# Refining a nanobody against a phage head-tail adapter protein

The target is a phage head-tail adapter protein from a Chloroflexota bacterium, possibly just one domain of it. Every structure and effect here is computed, by comparing modelled interfaces, and nothing is measured.

Target sequence: MKSGMRLYIKKMIRTYGQSVKRKKRVKHEDNGEVYYTYTDEEPVRGQFSQLTALDQAVNRWGVPVEADYIGTFLPGTEIYEGDLLYIDNAWYEVVNIMYRRTSGEVDYIEVLLRKRK

Starting nanobody: QVQLVESGGGLVQAGGSLKVSCAASGRTFPFNVMAWFRQAPGKEREFVSGINLLRDAYYADSVKGRFTISRDNTKNTVSLQMDSLKPEDTAVYYCAASALPLFTVSSPEDYGYWGQGTQVTVSS

A model of the two together, with the target as the first chain:
């Protein structure tokens, strides 16, 4: 049986979420040297909120992480560290991912986002 | 800068009613969870009521049936209608908010935003 939190997140994203442009980061390794490229833009749906230092004082992530936005996604959403999301007229990088659980199953995915140029 | 500002506290006779309200200023965004906590002299801060973005409402057992929480996401406000007030409801009432979903709405350590509080005094 799925938790009440998973149902809430599904409804919350449907009602208050938005689709944003996303570029997936692709890792390449050539002769021991690592570099990255990005895929074409594709939509991804989540709920996004600005963070302040007050949110970080809650220490929800176990370590201090400077971030400008938090994103909330349904389980099974393909989103990974290094991906870029276009929010509020700027690109943001996924700098941390947490898989939030009430029981054995993931109820939602939570990502921290930091502004890029 | 985000500030939570409570209003509507005061002195009321037992059995009376009050409505306290809390408005966020400095930002235009809906919080995921907004809540009321209260603290009486010599006691720890305790959960009173909370409400999420879908308006699912949560109440401490001591206030259930007497208090009603509501929110206006357009004005970014939360309100608490307090009916059938008792002297034991006397406390400073604090507005709290989280930009984050919360598995448990009753834990004050999970909230990053706090108001300065408003005094509610219920006389016998």
């Amino acid at each position: 049986m799925k938790s009440g939190m998973r149902l809430y997140i599904k409804k919350m994203i449907r009602t208050y979420g938005q689709s944003v442009k996303r570029k997936k980061r692709v890792k390449h390794e050539d002769n021991g040297e690592v570099y990255y490229t990005y895929t074409d833009e594709e939509p991804v749906r989540g709920q996004f909120s600005q963070l302040t230092a007050l949110d970080q004082a809650v220490n929800r992530w176990g370590v201090p992480v400077e971030a400008d936005y938090i994103g909330t996604f349904l389980p099974g959403t393909e989103i990974y560290e290094g991906d870029l999301l276009y929010i509020d007229n700027a690109w943001y990088e996924v700098v941390n991912i947490m898989y939030r659980r009430t029981s054995g199953e993931v109820d939602y995915i939570e990502v921290l986002l930091r502004k890029r140029k | 800068q985000v500030q939570l500002v409570e209003s509507g506290g005061g002195l009321v006779q037992a059995g009376g009613s009050l409505k306290v309200s809390c408005a966020a200023s400095g930002r235009t965004f809906p919080f995921n969870v907004m809540a009321w906590f209260r603290q009486a002299p010599g006691k720890e801060r305790e959960f009173v009521s909370g409400i999420n973005l879908l308006r699912d409402a949560y109440y401490a057992d001591s206030v259930k049936g007497r208090f009603t929480i509501s929110r206006d996401n357009t004005k970014n406000t939360v309100s608490l209608q307090m009916d059938s007030l008792k002297p034991e409801d006397t406390a400073v009432y604090y507005c709290a908010a989280s930009a984050l979903p919360l598995f448990t709405v009753s834990s004050p350590e999970d909230y990053g935003y706090w108001g300065q509080g408003t005094q509610v005094t219920v006389s016998s």

Residues are numbered sequentially along each chain, not by an antibody scheme. The binder's N32 in CDR1 and N52, L53 and L54 in CDR2 gather around a target helix bearing Y8, K11, M12 and Y16. In CDR3, L100, P101 and F103 cover a neighbouring target surface that includes I9, R60 and Y108, while Y113 reaches target T52 and D55. Each trial changes the running best, initially this design.

## CDR2 and the middle of CDR3

Trial 1 combines N52→A, L54→P, L100→R and Y111→H. Binder N52 and L54 rest on the target helix, L100 lies against target R60, W61 and I70, and Y111 grazes target V58. The set is predicted to be very harmful, and no reliable pose emerges. Proline may distort CDR2, and arginine may be repelled by target R60.

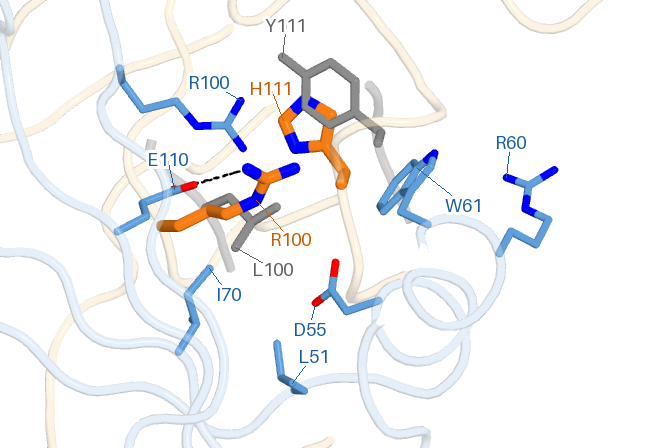
L100→R and Y111→H with target D55, R60, W61 and I70; old side chains are gray, new ones orange and target residues blue. Only one of the repeated predictions is pictured each time, with dashes for its possible hydrogen bonds; the description keeps to bonds found in a majority of the models.

Trial 2 tries L54→M and L100→A. The first leucine contacts target Y8, K11, M12 and Y16, the second target R60, W61 and I70. Together the changes are predicted to be helpful, and both are carried forward. M54 keeps the helix contacts and adds target T15, while A100 retains only R60. Elsewhere, binder R27 gains a hydrogen bond to target S49. The longer, flexible methionine may follow the helix better, though neither change is tested alone.

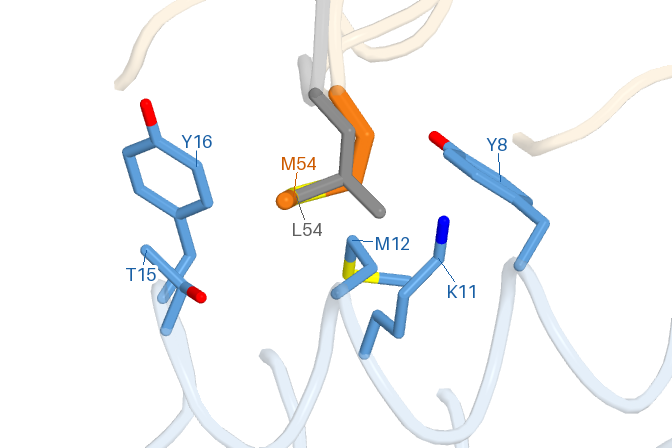
L54→M with target Y8, K11, M12, T15 and Y16.

Trial 3 makes N32→L, V33→F, M54→L and A100→S. Binder N32 hydrogen-bonds to target Y8, V33 has no stable contact, M54 spans the helix and A100 touches target R60. The combination is predicted to be strongly harmful. L32 bonds to Y8 through its backbone and meets target M12 and Q47, S100 bonds to target E110, and F33 finds no steady partner. Losing the asparagine side chain and position 54's reach to T15 may outweigh these gains.

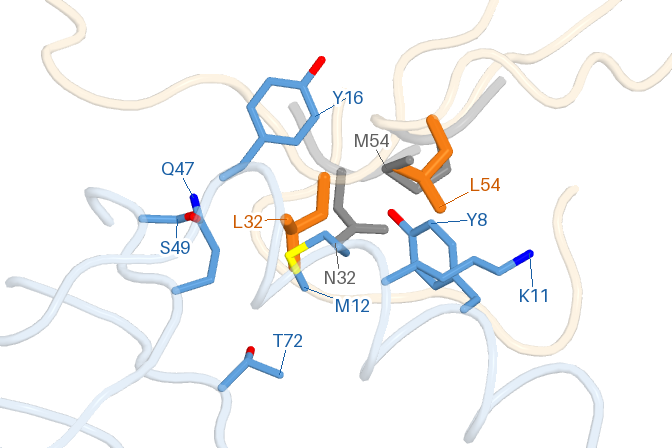
M54→L and N32→L with target Y8, K11, M12, Y16 and Q47.

## The flanks and the contact with target Y8

Trial 4 introduces F29→H, D56→M, Y111→E and Y113→R. Binder F29 leans on target S49 and Y69, and Y113 hydrogen-bonds to target T52. D56 only brushes target Y8, and Y111 has no lasting contact. This is predicted to be very harmful, leaving the binder's placement uncertain. Replacing the two engaged aromatic residues plausibly removes support on both flanks.

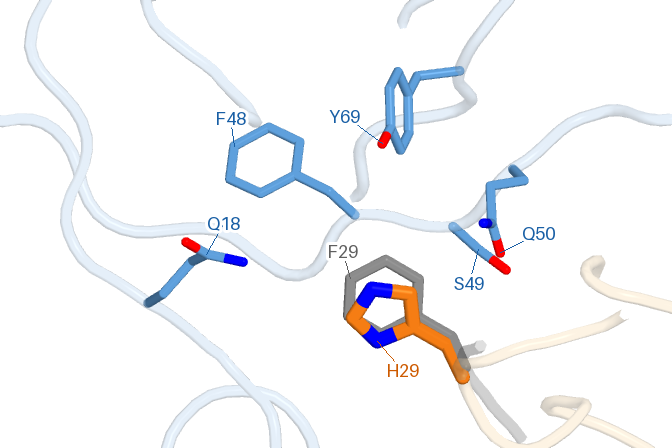
F29→H, laid onto the earlier design's pose, with target F48, S49, Q50 and Y69.

Trial 5 pairs N52→H, at a contact with target Y8, with E109→I, which barely reaches target N59. The pair is predicted to be highly harmful. H52 still lies against Y8 and I109 has no steady contact, but binder N32 switches its hydrogen bond from Y8 to target Q47, and P101 leaves target M5. The larger histidine may disturb the fit around Y8.

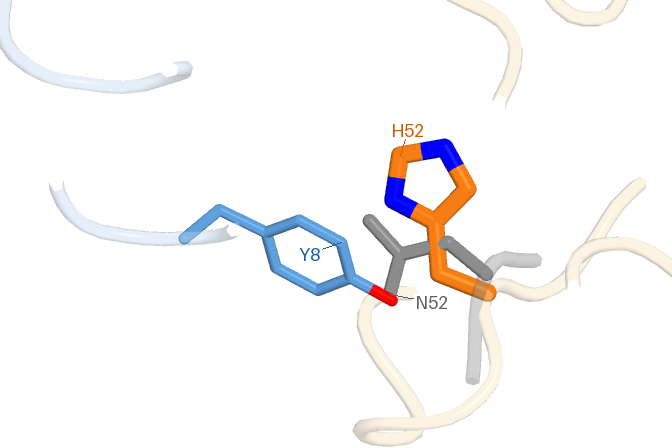
N52→H with target Y8.

## CDR3 and the neighbouring loops

Trial 6 tests A99→L and P101→S. Binder A99 lightly touches several target residues, including S49, Q50 and L51. P101 sits against target M5, I9 and Y108, and its backbone bonds to R60. The result is predicted to be very harmful, with no dependable pose. Serine lacks proline's rigidity and nonpolar surface, and leucine may not fit at 99.

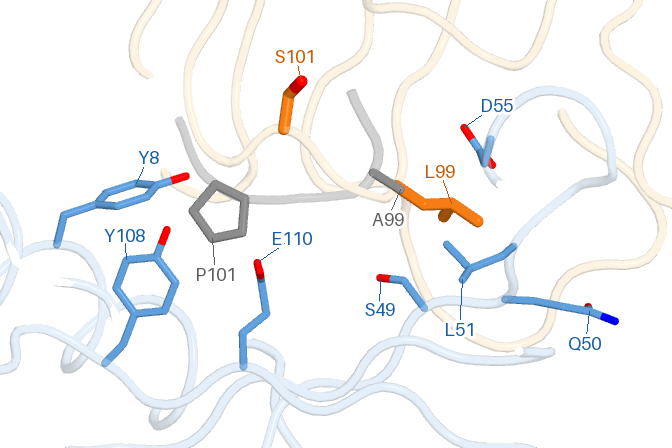
P101→S and A99→L with target Y8, S49, Q50, L51 and Y108.

Trial 7 brings D56→K, P101→F, F103→Y and Y111→R. Binder D56 and Y111 contribute little contact, whereas P101 meets target M5, I9 and Y108, and F103 covers target M5, R100, R101, T102, D107 and Y108. These changes are predicted to be severely harmful, and the model cannot settle on a pose. Proline's ring may be needed to shape CDR3, and added positive charge may suit this lysine- and arginine-rich site poorly.

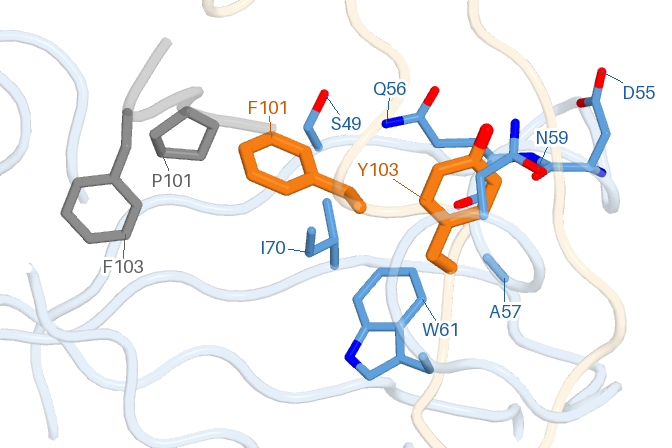
P101→F and F103→Y, laid onto the earlier design's pose, with target D55, Q56, N59, W61 and I70.

In trial 8, N32→F replaces the side chain bonded to target Y8, and A100→L restores leucine beside target R60. This is predicted to be very harmful, and no convincing complex forms. Since the starting design docks with L100, the bulky phenylalanine is the likelier cause.

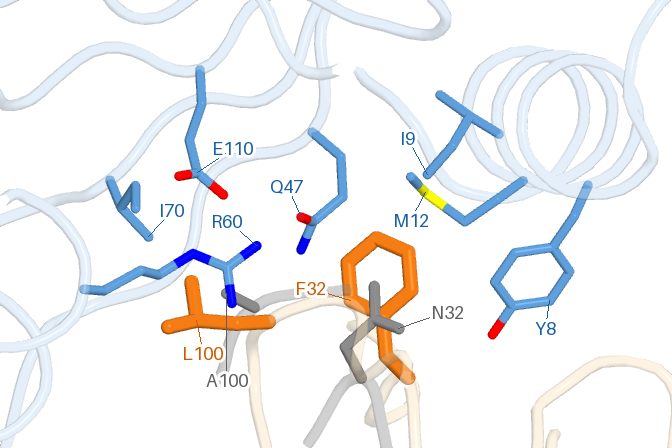
N32→F and A100→L with target Y8, M12, Q47, R60 and I70.

Trial 9 combines F29→S, A100→S, P101→F and L102→F. Binder F29 contacts target S49 and Y69, A100 meets R60, P101 rests on M5, I9 and Y108, and L102 skims M5 and R60. The set is predicted to be strongly harmful and gives no trustworthy pose. Loss of the proline is again a suspect, although losing the F29 ring could also matter.

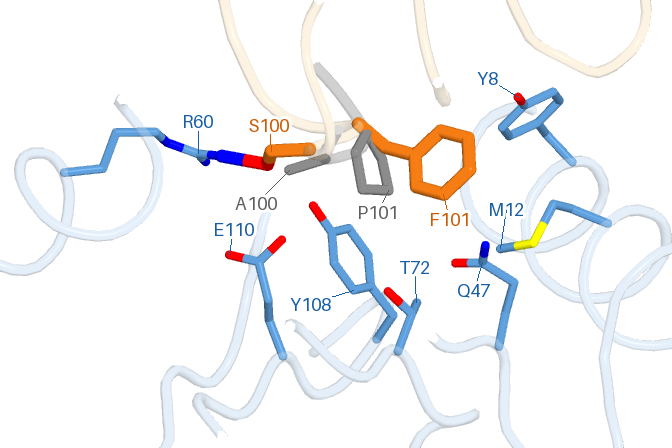
P101→F and A100→S with target Y8, M12, R60, Y108 and E110.

## CDR1 and CDR2 beside the helix

Trial 10 makes T28→V and N32→R, replacing residues that hydrogen-bond to target Q50 and Y8, respectively. The pair is predicted to be very harmful, with the pose left unresolved. Valine lacks threonine's hydroxyl, and arginine is probably too long to stand in for asparagine.

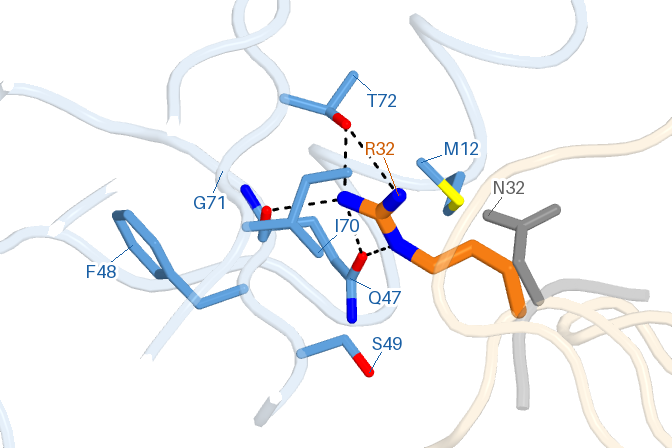
N32→R with target M12, Q47, F48, S49 and I70.

Trial 11 applies N52→G against target Y8 and A100→S against target R60. It is predicted to be harmful, though less so than the earlier setbacks. S100 hydrogen-bonds to target R60 and E110, and binder D56 bonds to Y8, but G52 hardly touches that tyrosine. As with H52, binder N32 trades Y8 for Q47, suggesting that N52 helps hold this arrangement together.

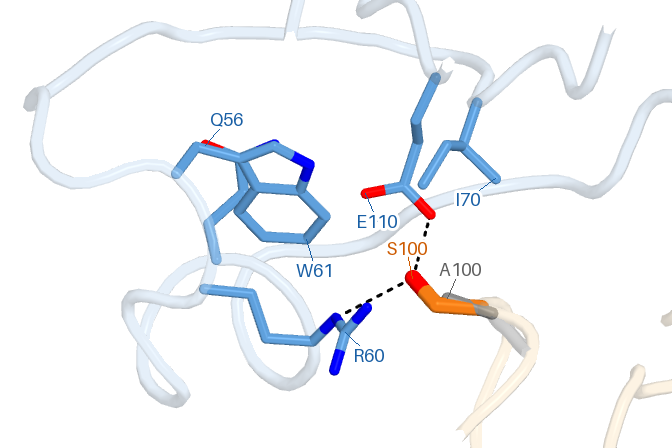
A100→S with target Q56, R60, W61, I70 and E110.

Trial 12 tries L53→V, A99→P, E109→N and Y111→I. Binder L53 lies on target M12 and Y16, with a backbone bond to Y8; the other three make faint contacts at most. The combination is predicted to be highly harmful, and no credible pose is found. Valine may be too short to cover the helix, or proline may bend CDR3 unfavourably.

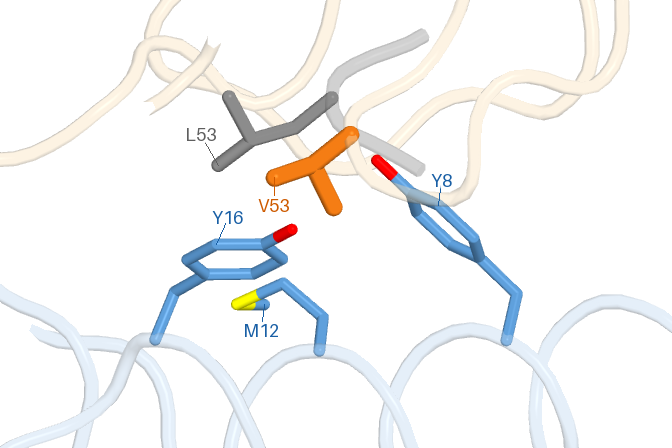
L53→V with target Y8, M12 and Y16.

## CDR3 and the helix face

Trial 13 pairs G112→E with Y113→F. Binder G112 grazes target D55 and Q56, while Y113 hydrogen-bonds to target T52 and rests on A53. This is predicted to be very harmful. E112 forms a salt bridge with target R60, but F113 merely lies against T52. The salt bridge apparently cannot repay the loss of the tyrosine hydroxyl, glycine's flexibility, or both.

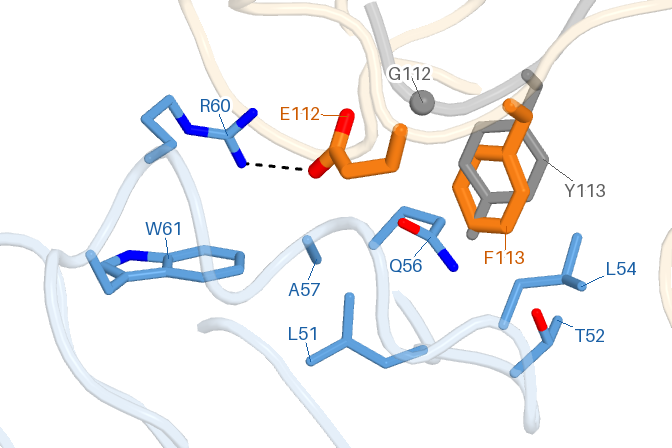
Y113→F and G112→E with target T52, L54, Q56 and R60.

Trial 14 makes M54→T, A100→D, G112→N and Y113→F. Binder M54 stretches along the target helix, A100 touches target R60, G112 brushes D55 and Q56, and Y113 bonds to T52. The set is predicted to be severely harmful, yielding no reliable placement. Threonine probably covers less helix, and G112 and the Y113 hydroxyl are again lost together.

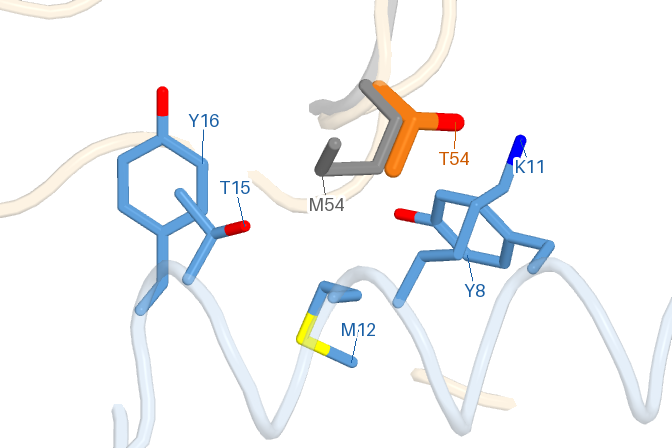
M54→T, laid onto the earlier design's pose, with target Y8, K11, M12, T15 and Y16.

Trial 15 introduces L53→M, D56→Y, F103→L and D110→Q. Binder L53 contacts target Y8, M12 and Y16, D56 barely reaches Y8, F103 covers the patch around target R100 and Y108, and D110 has no stable partner. The changes are predicted to be helpful, and all are kept. Y56 lies against Y8 and hydrogen-bonds to target K11. M53 keeps M12 and Y16 but loses the backbone bond to Y8. L103 holds target M5, R100, R101 and Y108, and Q110 skims V58 and R60. Binder F29 gains target Q47, while the R27–S49, A100–R60 and P101–M5 contacts disappear. Fuller coverage of the helix by tyrosine is an attractive explanation, but no change is isolated.

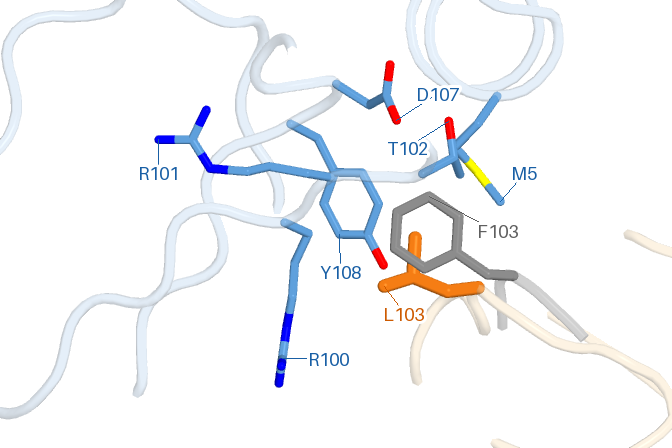
F103→L with target M5, R100, R101, T102, D107 and Y108.

## What this target wants

The best design overall comes from trial 15 and carries L53→M, L54→M, D56→Y, L100→A, F103→L and D110→Q. Its interface is modelled with confidence, and it is predicted to improve on the start.

Final nanobody: QVQLVESGGGLVQAGGSLKVSCAASGRTFPFNVMAWFRQAPGKEREFVSGINMMRYAYYADSVKGRFTISRDNTKNTVSLQMDSLKPEDTAVYYCAASAAPLLTVSSPEQYGYWGQGTQVTVSS

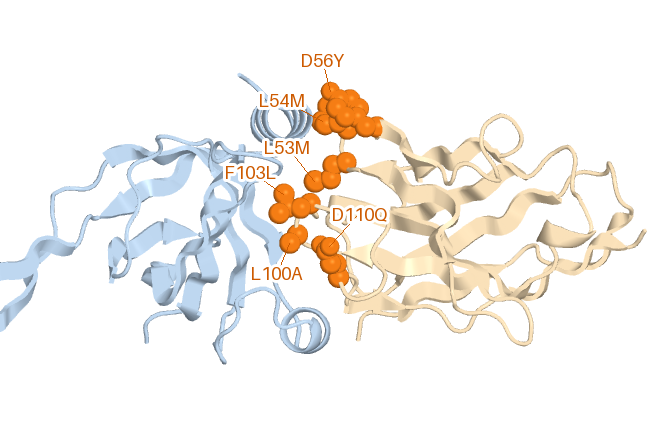
The whole final complex, with the target pale blue, the binder pale orange and side chains that differ from the start as orange spheres.

The predictions favor broad coverage of the target helix from Y8 to Y16: long, flexible nonpolar side chains at binder positions 53 and 54, tyrosine at 56, and asparagines at 32 and 52 around Y8. Binder F29 and framework N73 add contacts with target Y16. In CDR3, they favor a small residue at 100, proline at 101 against target I9 and Y108, a hydrophobic residue at 103, and G112 followed by a tyrosine that can bond to target T52 and D55.

They disfavor bulkier residues at 32, short branched ones at 53 or 54, and replacing N52, P101 or Y113, although all of these changes are tested alongside others. A new hydrogen bond or salt bridge near target R60 is not enough when established contacts are lost.